# Designing an antibody Fv against a RelE/ParE family toxin

The surface this binder covers has two parts: a helix bearing tyrosine, leucine and several basic side chains, and a neighboring hydrophobic patch of strands bordered by polar and charged residues. It belongs to a type II toxin-antitoxin system RelE/ParE family toxin from Flavobacteriales. All structures and binding outcomes here are computed predictions, not measurements.

Target sequence: MKKYKIVITYLAKVDVKKARDYYKNISANLAKQFLERIKEAKIFITENPNANDIIYQDIRMHLLKQFPYHLHYFLDEERNQIVVIAIEFAKRENLDFSERK

Starting binder: VH: QVQLVQSGAEVKKPGSSVKVSCKASGGSSKTAAVSWVRQAPGQGLEYLGWILPYFGMTKYNEKFKGRVTITADKSTSTAYMELSSLRSEDTAVYYCARGSLEDDENIPNAGYWGQGTMVTVSS VL: DVVMTQSPLSLPVTLGQPASISCRSSQSLLLDDDNGYLYWFQQRPGQSPRRLIYKVSNRDSGVPDRFSGSGSGTDFTLKISRVEAEDVGVYYCMQNLQEPYTFGQGTKLEIK

Modelled complex:
Amino acid sequence: MKKYKIVITYLAKVDVKKARDYYKNISANLAKQFLERIKEAKIFITENPNANDIIYQDIRMHLLKQFPYHLHYFLDEERNQIVVIAIEFAKRENLDFSERK
Amino acid sequence: QVQLVQSGAEVKKPGSSVKVSCKASGGSSKTAAVSWVRQAPGQGLEYLGWILPYFGMTKYNEKFKGRVTITADKSTSTAYMELSSLRSEDTAVYYCARGSLEDDENIPNAGYWGQGTMVTVSS
Amino acid sequence: DVVMTQSPLSLPVTLGQPASISCRSSQSLLLDDDNGYLYWFQQRPGQSPRRLIYKVSNRDSGVPDRFSGSGSGTDFTLKISRVEAEDVGVYYCMQNLQEPYTFGQGTKLEIK
Repeated sequence: MKKYKIVITYLAKVDVKKARDYYKNISANLAKQFLERIKEAKIFITENPNANDIIYQDIRMHLLKQFPYHLHYFLDEERNQIVVIAIEFAKRENLDFSERK
Repeated sequence: QVQLVQSGAEVKKPGSSVKVSCKASGGSSKTAAVSWVRQAPGQGLEYLGWILPYFGMTKYNEKFKGRVTITADKSTSTAYMELSSLRSEDTAVYYCARGSLEDDENIPNAGYWGQGTMVTVSS
Repeated sequence: DVVMTQSPLSLPVTLGQPASISCRSSQSLLLDDDNGYLYWFQQRPGQSPRRLIYKVSNRDSGVPDRFSGSGSGTDFTLKISRVEAEDVGVYYCMQNLQEPYTFGQGTKLEIK
């Protein structure tokens, strides 16, 4: 059974901080719940690396429970890693994955 | 060892556009970001934006949004920065810099810098 | 935008003496319990910037151990234990926690 180590990029860490701070301004409990859903998502992705389909150029998307956020990640087969590159608000398309050249 | 080689100096008229290239050699990573920074003569450093070339993901300094376009061609390991509607205050040396967005505890941003490209905007 | 404020802006130093450069951010640069996202760059006359220190206190490969970084939150320091002639140049701090990434004004180090 192939096991991956999950890693969170600098960009994704900043995304988590911004979302947590947003919810912390509403209530400390919401911020805590948000972080718990992130932790659960990381476990699910680690245990089921191929469960989510590729949406664009090796990027897969996982819907966060309870909160309107997507985790974007890819499988780095050479390093045996799951690499989370972004955590974004689900209703806004702020990243342009199609822009090239 | 990563090297970044930029295109040559350019002289432009106000209102025109310039496109600077930055070719990377050595090391590759899906999370290796290319950042663009400029320095006007005798001035400090000013951030323009970055791209993740593999995914095409970009971020821009809002000061330049609408005038700056950052692109990449991953088949040639080359990133590009285009600045439009040039003004005399855009006269500067333009640098590309590369870092990684992977596990950042040992992989810092902007670790490797190109040689710089002088862009002079004059009538 | 996160404002990065360096002091001093001009730093004349006698060879062999220590030098210290301060950098303050308008917002905390900590991400949870991690060290801040604060970087130090050196630009020698006529050259491209060179990164010296990443994430507050980590020296880049090939940077002499007379360079050290410290601080946390909003208050950061670059120290040179014994200034050498090759250290002449402008030093910049940079934050890359919040977009847009921003630099300090620069500190010009000169030998007096």

Binder residues are marked VH (heavy chain) or VL (light chain), and unmarked residues belong to the target. Numbering is sequential along each chain and follows no antibody scheme. Each round is compared with the baseline, the best design so far.

## Round 1

Does VH F55→H weaken or strengthen binding to the target?

It greatly weakens predicted binding. In CDR-H2, VH F55 rests against the hydrophobic patch of I59, F74 and I85, whereas the histidine variant cannot be placed reliably. A smaller, more polar ring probably suits this patch poorly. The starting design remains the baseline.

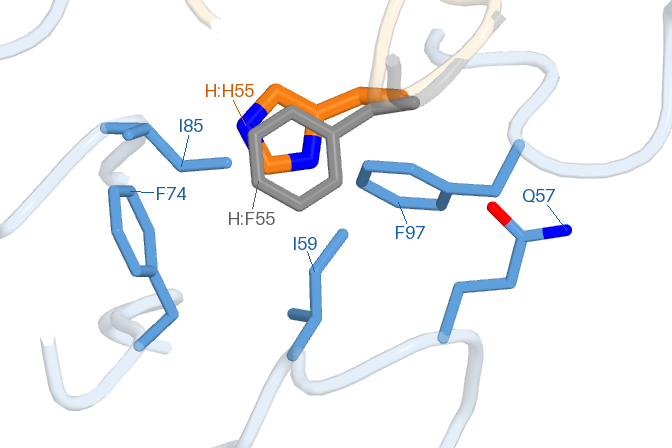
VH F55→H laid onto the earlier pose near I59, F74 and I85, with the old side chain gray, the new one orange and target residues blue. Throughout, dashed lines are the polar contacts of just the one model drawn; only those that persist from model to model count as bonds in the text.

## Round 2

Is VL L31→F beneficial, detrimental or neutral?

It is predicted to be highly detrimental. VL L31, in CDR-L1, lies against K13 and K17 on the helix. Phenylalanine yields no dependable pose, perhaps because its rigid ring is too bulky to fit along the lysines' hydrocarbon stems. Leucine stays.

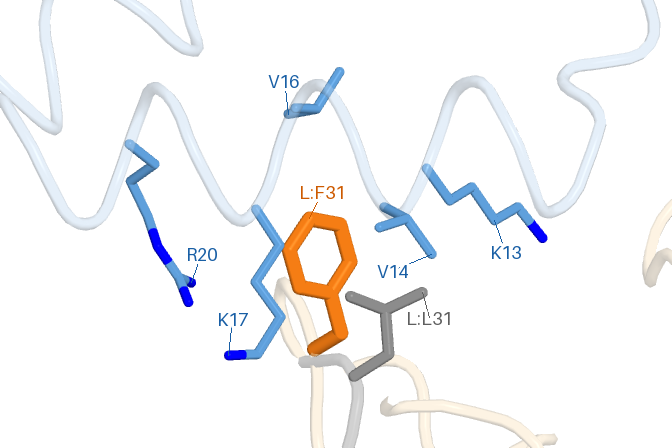
VL L31→F beside target K13, V14, K17 and R20.

## Round 3

Is a variant combining VH I107→F, VH P108→V and VL Y37→F likely to gain or lose affinity?

It is predicted to gain affinity. In CDR-H3, VH I107 has no stable contact, but phenylalanine reaches T9, L11 and I85. VH position 108 lacks a steady partner before and after, and VL position 37, in CDR-L1, stays against Y10.

The pose also shifts. VH D104 gains a salt bridge with R79, VH E105 forms a backbone-to-backbone hydrogen bond with Y10, and VH Y54 settles against D58. Meanwhile, VH F55 leaves I85 and VL N96 leaves Y10. Burial of the new ring may help, but no substitution can be credited alone. All three enter the baseline.

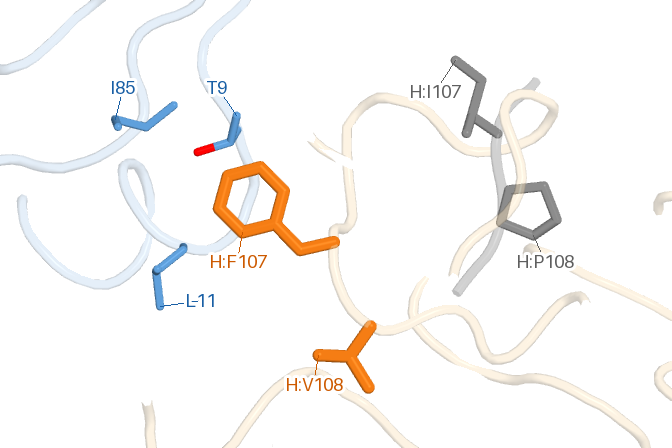
VH I107→F and VH P108→V with target T9, L11 and I85, the old binder laid onto the new pose.

## Round 4

Could VH Y54→T boost binding to the target?

No, predicted binding falls sharply. VH Y54, in CDR-H2, leans on D58 and hydrogen-bonds to it. With threonine, the binder's placement is uncertain. It retains a hydroxyl but probably lacks tyrosine's reach and broad surface. The baseline is unchanged.

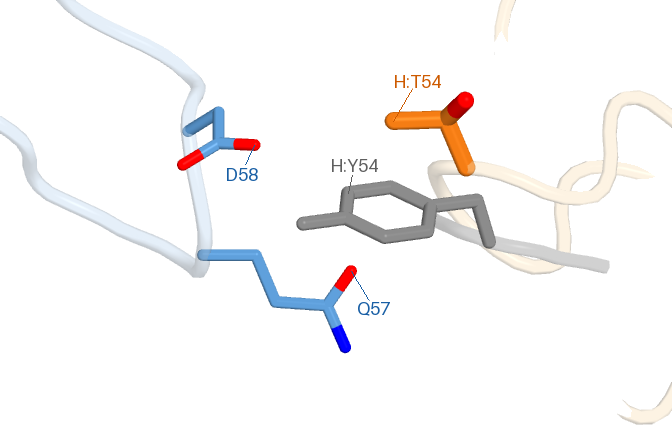
VH Y54→T near target Q57 and D58.

## Round 5

How do VH T31→I, VH F107→M and VL F37→W together alter the interaction?

The predicted interaction is greatly diminished. In the baseline, VH T31 of CDR-H1 touches F74, VH F107 meets T9, L11 and I85, and VL F37 meets Y10. The variant gives no trustworthy pose. Losing a ring in CDR-H3 or crowding Y10 with tryptophan could contribute, but the three effects cannot be separated. None is kept.

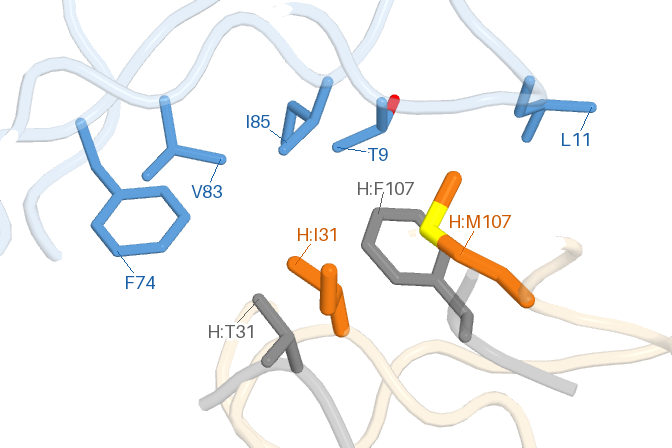
VH F107→M and VH T31→I with target T9, L11, F74, V83 and I85.

## Round 6

Does VH L101→K make the binder stick better?

No, predicted binding stays roughly where it was. VH L101, in CDR-H3, only grazes R79, and lysine finds no lasting partner. A contact between VL K55 and Y10 also disappears. The leucine side chain apparently contributes little, and the baseline stands.

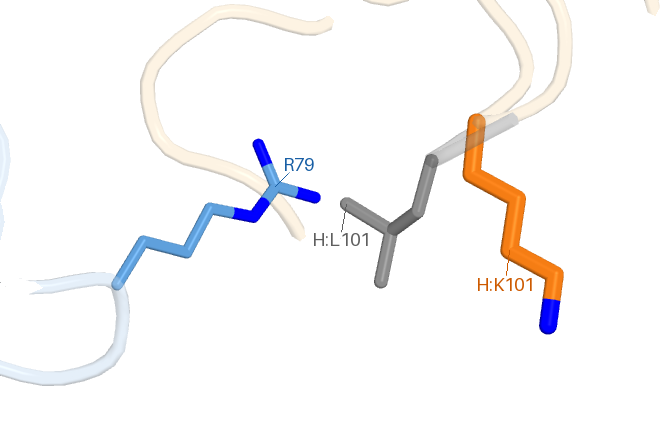
VH L101→K near target R79.

## Round 7

Does VL D34→S weaken or strengthen binding?

Neither; predicted binding is steady. VL D34, in CDR-L1, sits against Y10, hydrogen-bonds to it and forms a salt bridge with K13. Serine merely brushes Y10, and VL K55 loses its Y10 contact. These losses do not explain the level outcome, though exposed polar interactions often barely repay the cost of displacing water. Aspartate stays.

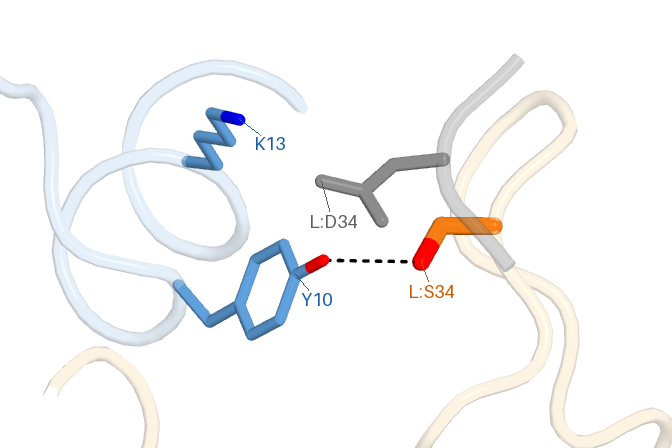
VL D34→S beside target Y10 and K13.

## Round 8

Which describes VH N106→D: beneficial, detrimental or neutral?

The prediction is neutral. Both residues lie against Y10 from CDR-H3. Elsewhere, VH L101 gains a backbone hydrogen bond to R79 and VH D104 presses against R79. However, VH D104 also approaches the like-charged D76, and VH F107 loses I85. Gains and costs may cancel, and the substitution is not carried forward.

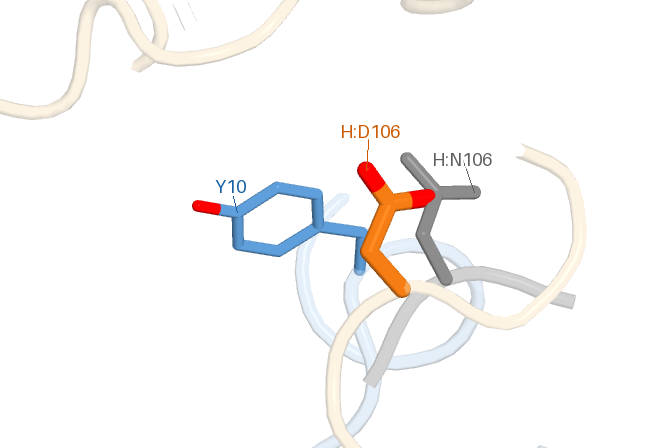
VH N106→D beside target Y10.

## Round 9

Is the VH F55→L variant likely to gain or lose affinity?

It is predicted to lose a great deal. The baseline ring contacts I59 and F74, while the leucine variant has no reliable placement. Leucine is also nonpolar, so hydrophobicity alone seems insufficient, and the ring's size or flatness may matter. Phenylalanine stays.

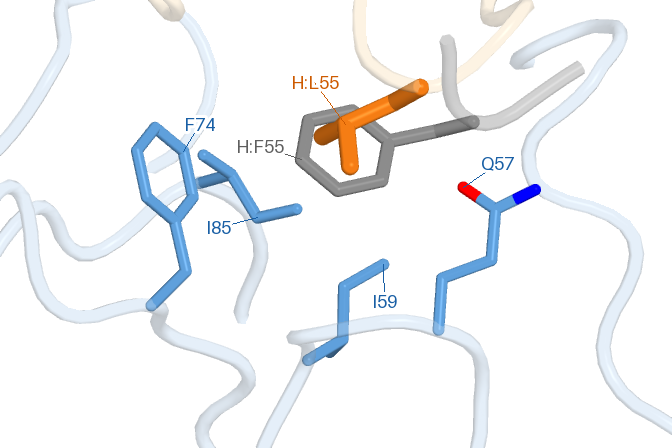
VH F55→L with target Q57, I59, F74 and I85.

## Round 10

Could VH Y54→S tighten the binder's hold?

No, it is expected to reduce binding. Tyrosine's hydrogen bond and packing with D58 give way to a glancing contact with Q57. As with threonine, a short hydroxyl side chain seems unable to span the gap, although the contacts do not explain why serine costs less. Tyrosine is retained.

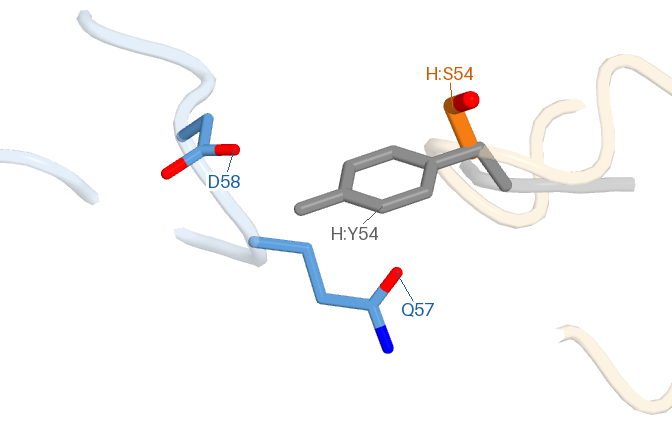
VH Y54→S near target Q57 and D58.

## Round 11

How does VH F55→K alter the interaction between binder and target?

The modeled interaction is severely diminished. Phenylalanine covers I59 and F74, but no convincing pose emerges with lysine. A flexible, charged chain is presumably a poor match for that nonpolar surface. The baseline holds.

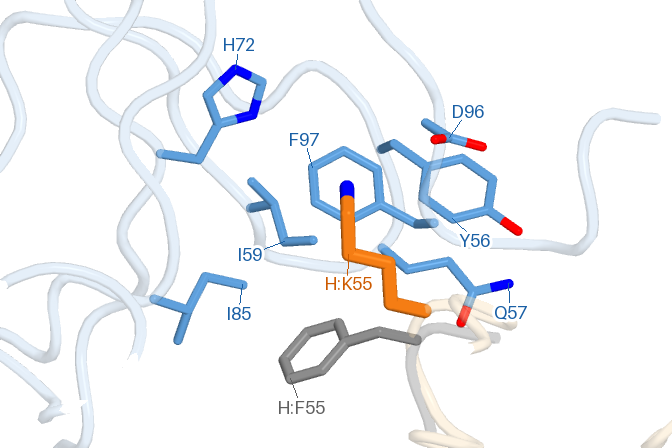
VH F55→K laid onto the earlier pose, with target residues including Q57, I59, I85 and F97.

## Round 12

Does VH T31→R make the binder stick better to the target?

Yes, it improves predicted binding. Threonine touches F74, whereas arginine extends from CDR-H1 to form a salt bridge with D76 and a hydrogen bond with Q81. It also lies against R79, and the new bonds apparently outweigh that like-charge pairing. VH F55 regains I85, while VH F107 trades L11 for V83. VH R31 joins the baseline.

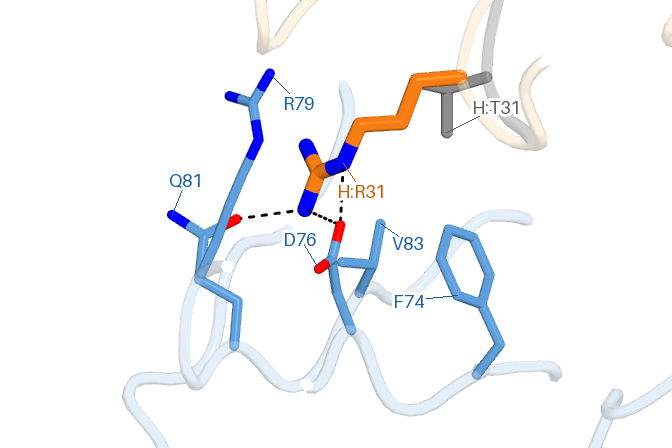
VH T31→R with target F74, D76, R79 and Q81.

## Round 13

Does VH F55→M weaken or strengthen binding?

It weakens predicted binding by a wide margin. Methionine still reaches I59, F74 and I85, but the Q57 contact is lost, as is the packing of VH Y54 against Q57. Such modest changes hardly explain so large a drop. A flexible chain may fill the site less snugly than a rigid ring. Phenylalanine remains.

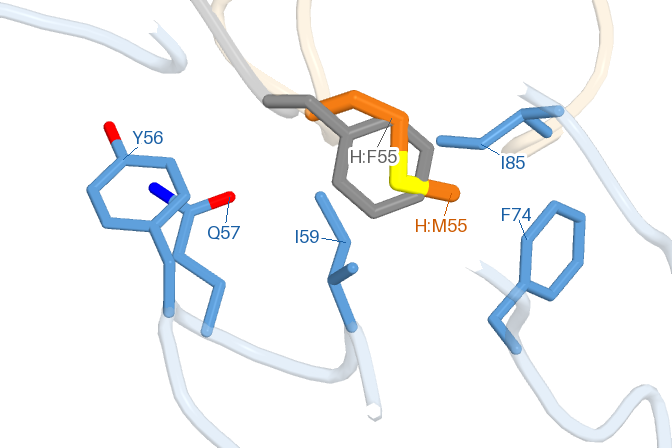
VH F55→M among target Y56, Q57, I59, F74 and I85.

## Round 14

Would you call VH G111→A beneficial, detrimental or neutral?

It is predicted to be beneficial. Neither residue makes a steady target contact, yet other CDR-H3 residues gain some. VH L101 forms a backbone hydrogen bond to R79, VH D104 a hydrogen bond to Q81, and VH E105 a salt bridge with K13. Alanine restricts the backbone more than glycine and may steady the loop in a useful shape. It enters the baseline.

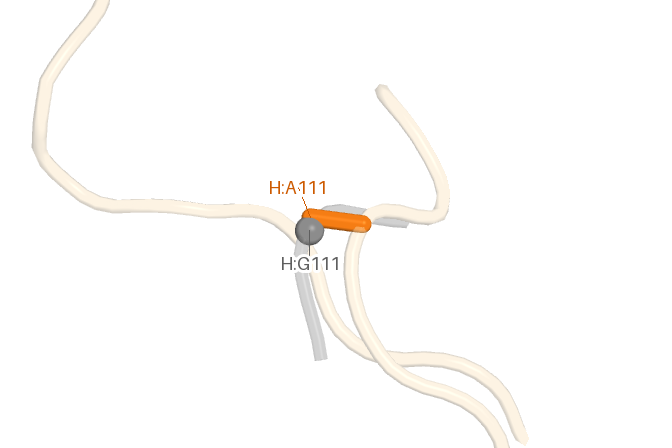
VH G111→A, with no target residue close enough to be drawn.

## Round 15

Is a variant with VH R31→T, VH F107→I and VH V108→P likely to gain or lose affinity?

A large loss is predicted. In the baseline, VH R31 engages D76, R79 and Q81, VH F107 rests on T9 and V83, and VH V108 skims L11. Restoring the starting residues leaves the pose unresolved. Losing the arginine's bonds and the ring's packing plausibly hurts, but each substitution's share is unknown. The baseline is kept.

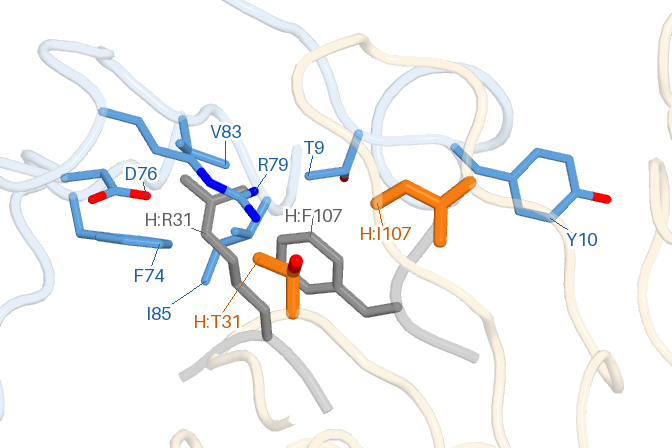
VH R31→T and VH F107→I with target residues including T9, D76, R79 and V83.

## The resulting design

The best design is the round 14 baseline, carrying VH T31→R, VH I107→F, VH P108→V, VH G111→A and VL Y37→F. Its predicted binding is far better than the starting design's, and its interface is modeled with moderate confidence.

Final sequence: VH: QVQLVQSGAEVKKPGSSVKVSCKASGGSSKRAAVSWVRQAPGQGLEYLGWILPYFGMTKYNEKFKGRVTITADKSTSTAYMELSSLRSEDTAVYYCARGSLEDDENFVNAAYWGQGTMVTVSS VL: DVVMTQSPLSLPVTLGQPASISCRSSQSLLLDDDNGFLYWFQQRPGQSPRRLIYKVSNRDSGVPDRFSGSGSGTDFTLKISRVEAEDVGVYYCMQNLQEPYTFGQGTKLEIK

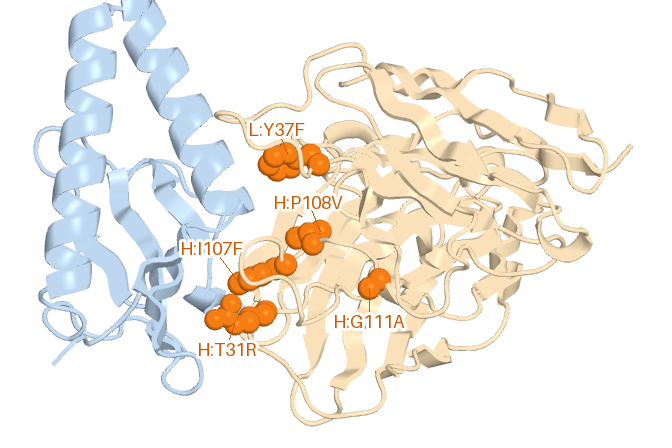
The final complex, with the target pale blue, the binder pale orange and side chains that differ from the start as orange spheres.

## What this target wants from a binder

Around the hydrophobic patch, the predictions favor aromatic residues in CDR-H2: phenylalanine at VH 55 against I59, F74, I85 and F97, and tyrosine at VH 54 to reach D58. Long basic side chains suit the acidic border, where VH R31 pairs with D76 and the untested VH K30 with D58.

In CDR-H3, they favor alanine over glycine at VH 111, probably for loop shape. VH F107 covers T9 and V83, though its support comes only in combination with VH V108 and VL F37. Along the helix, VL L31 offers a compact nonpolar surface to K13, V14 and K17, while acidic binder residues meet K13 and R20.

The predictions argue against histidine, leucine, lysine or methionine at VH 55, short hydroxyl side chains at VH 54, and phenylalanine at VL 31. VH 101, VH 106 and VL 34 each tolerate the one substitution tried, so they look like safer places to vary than the CDR-H2 rings.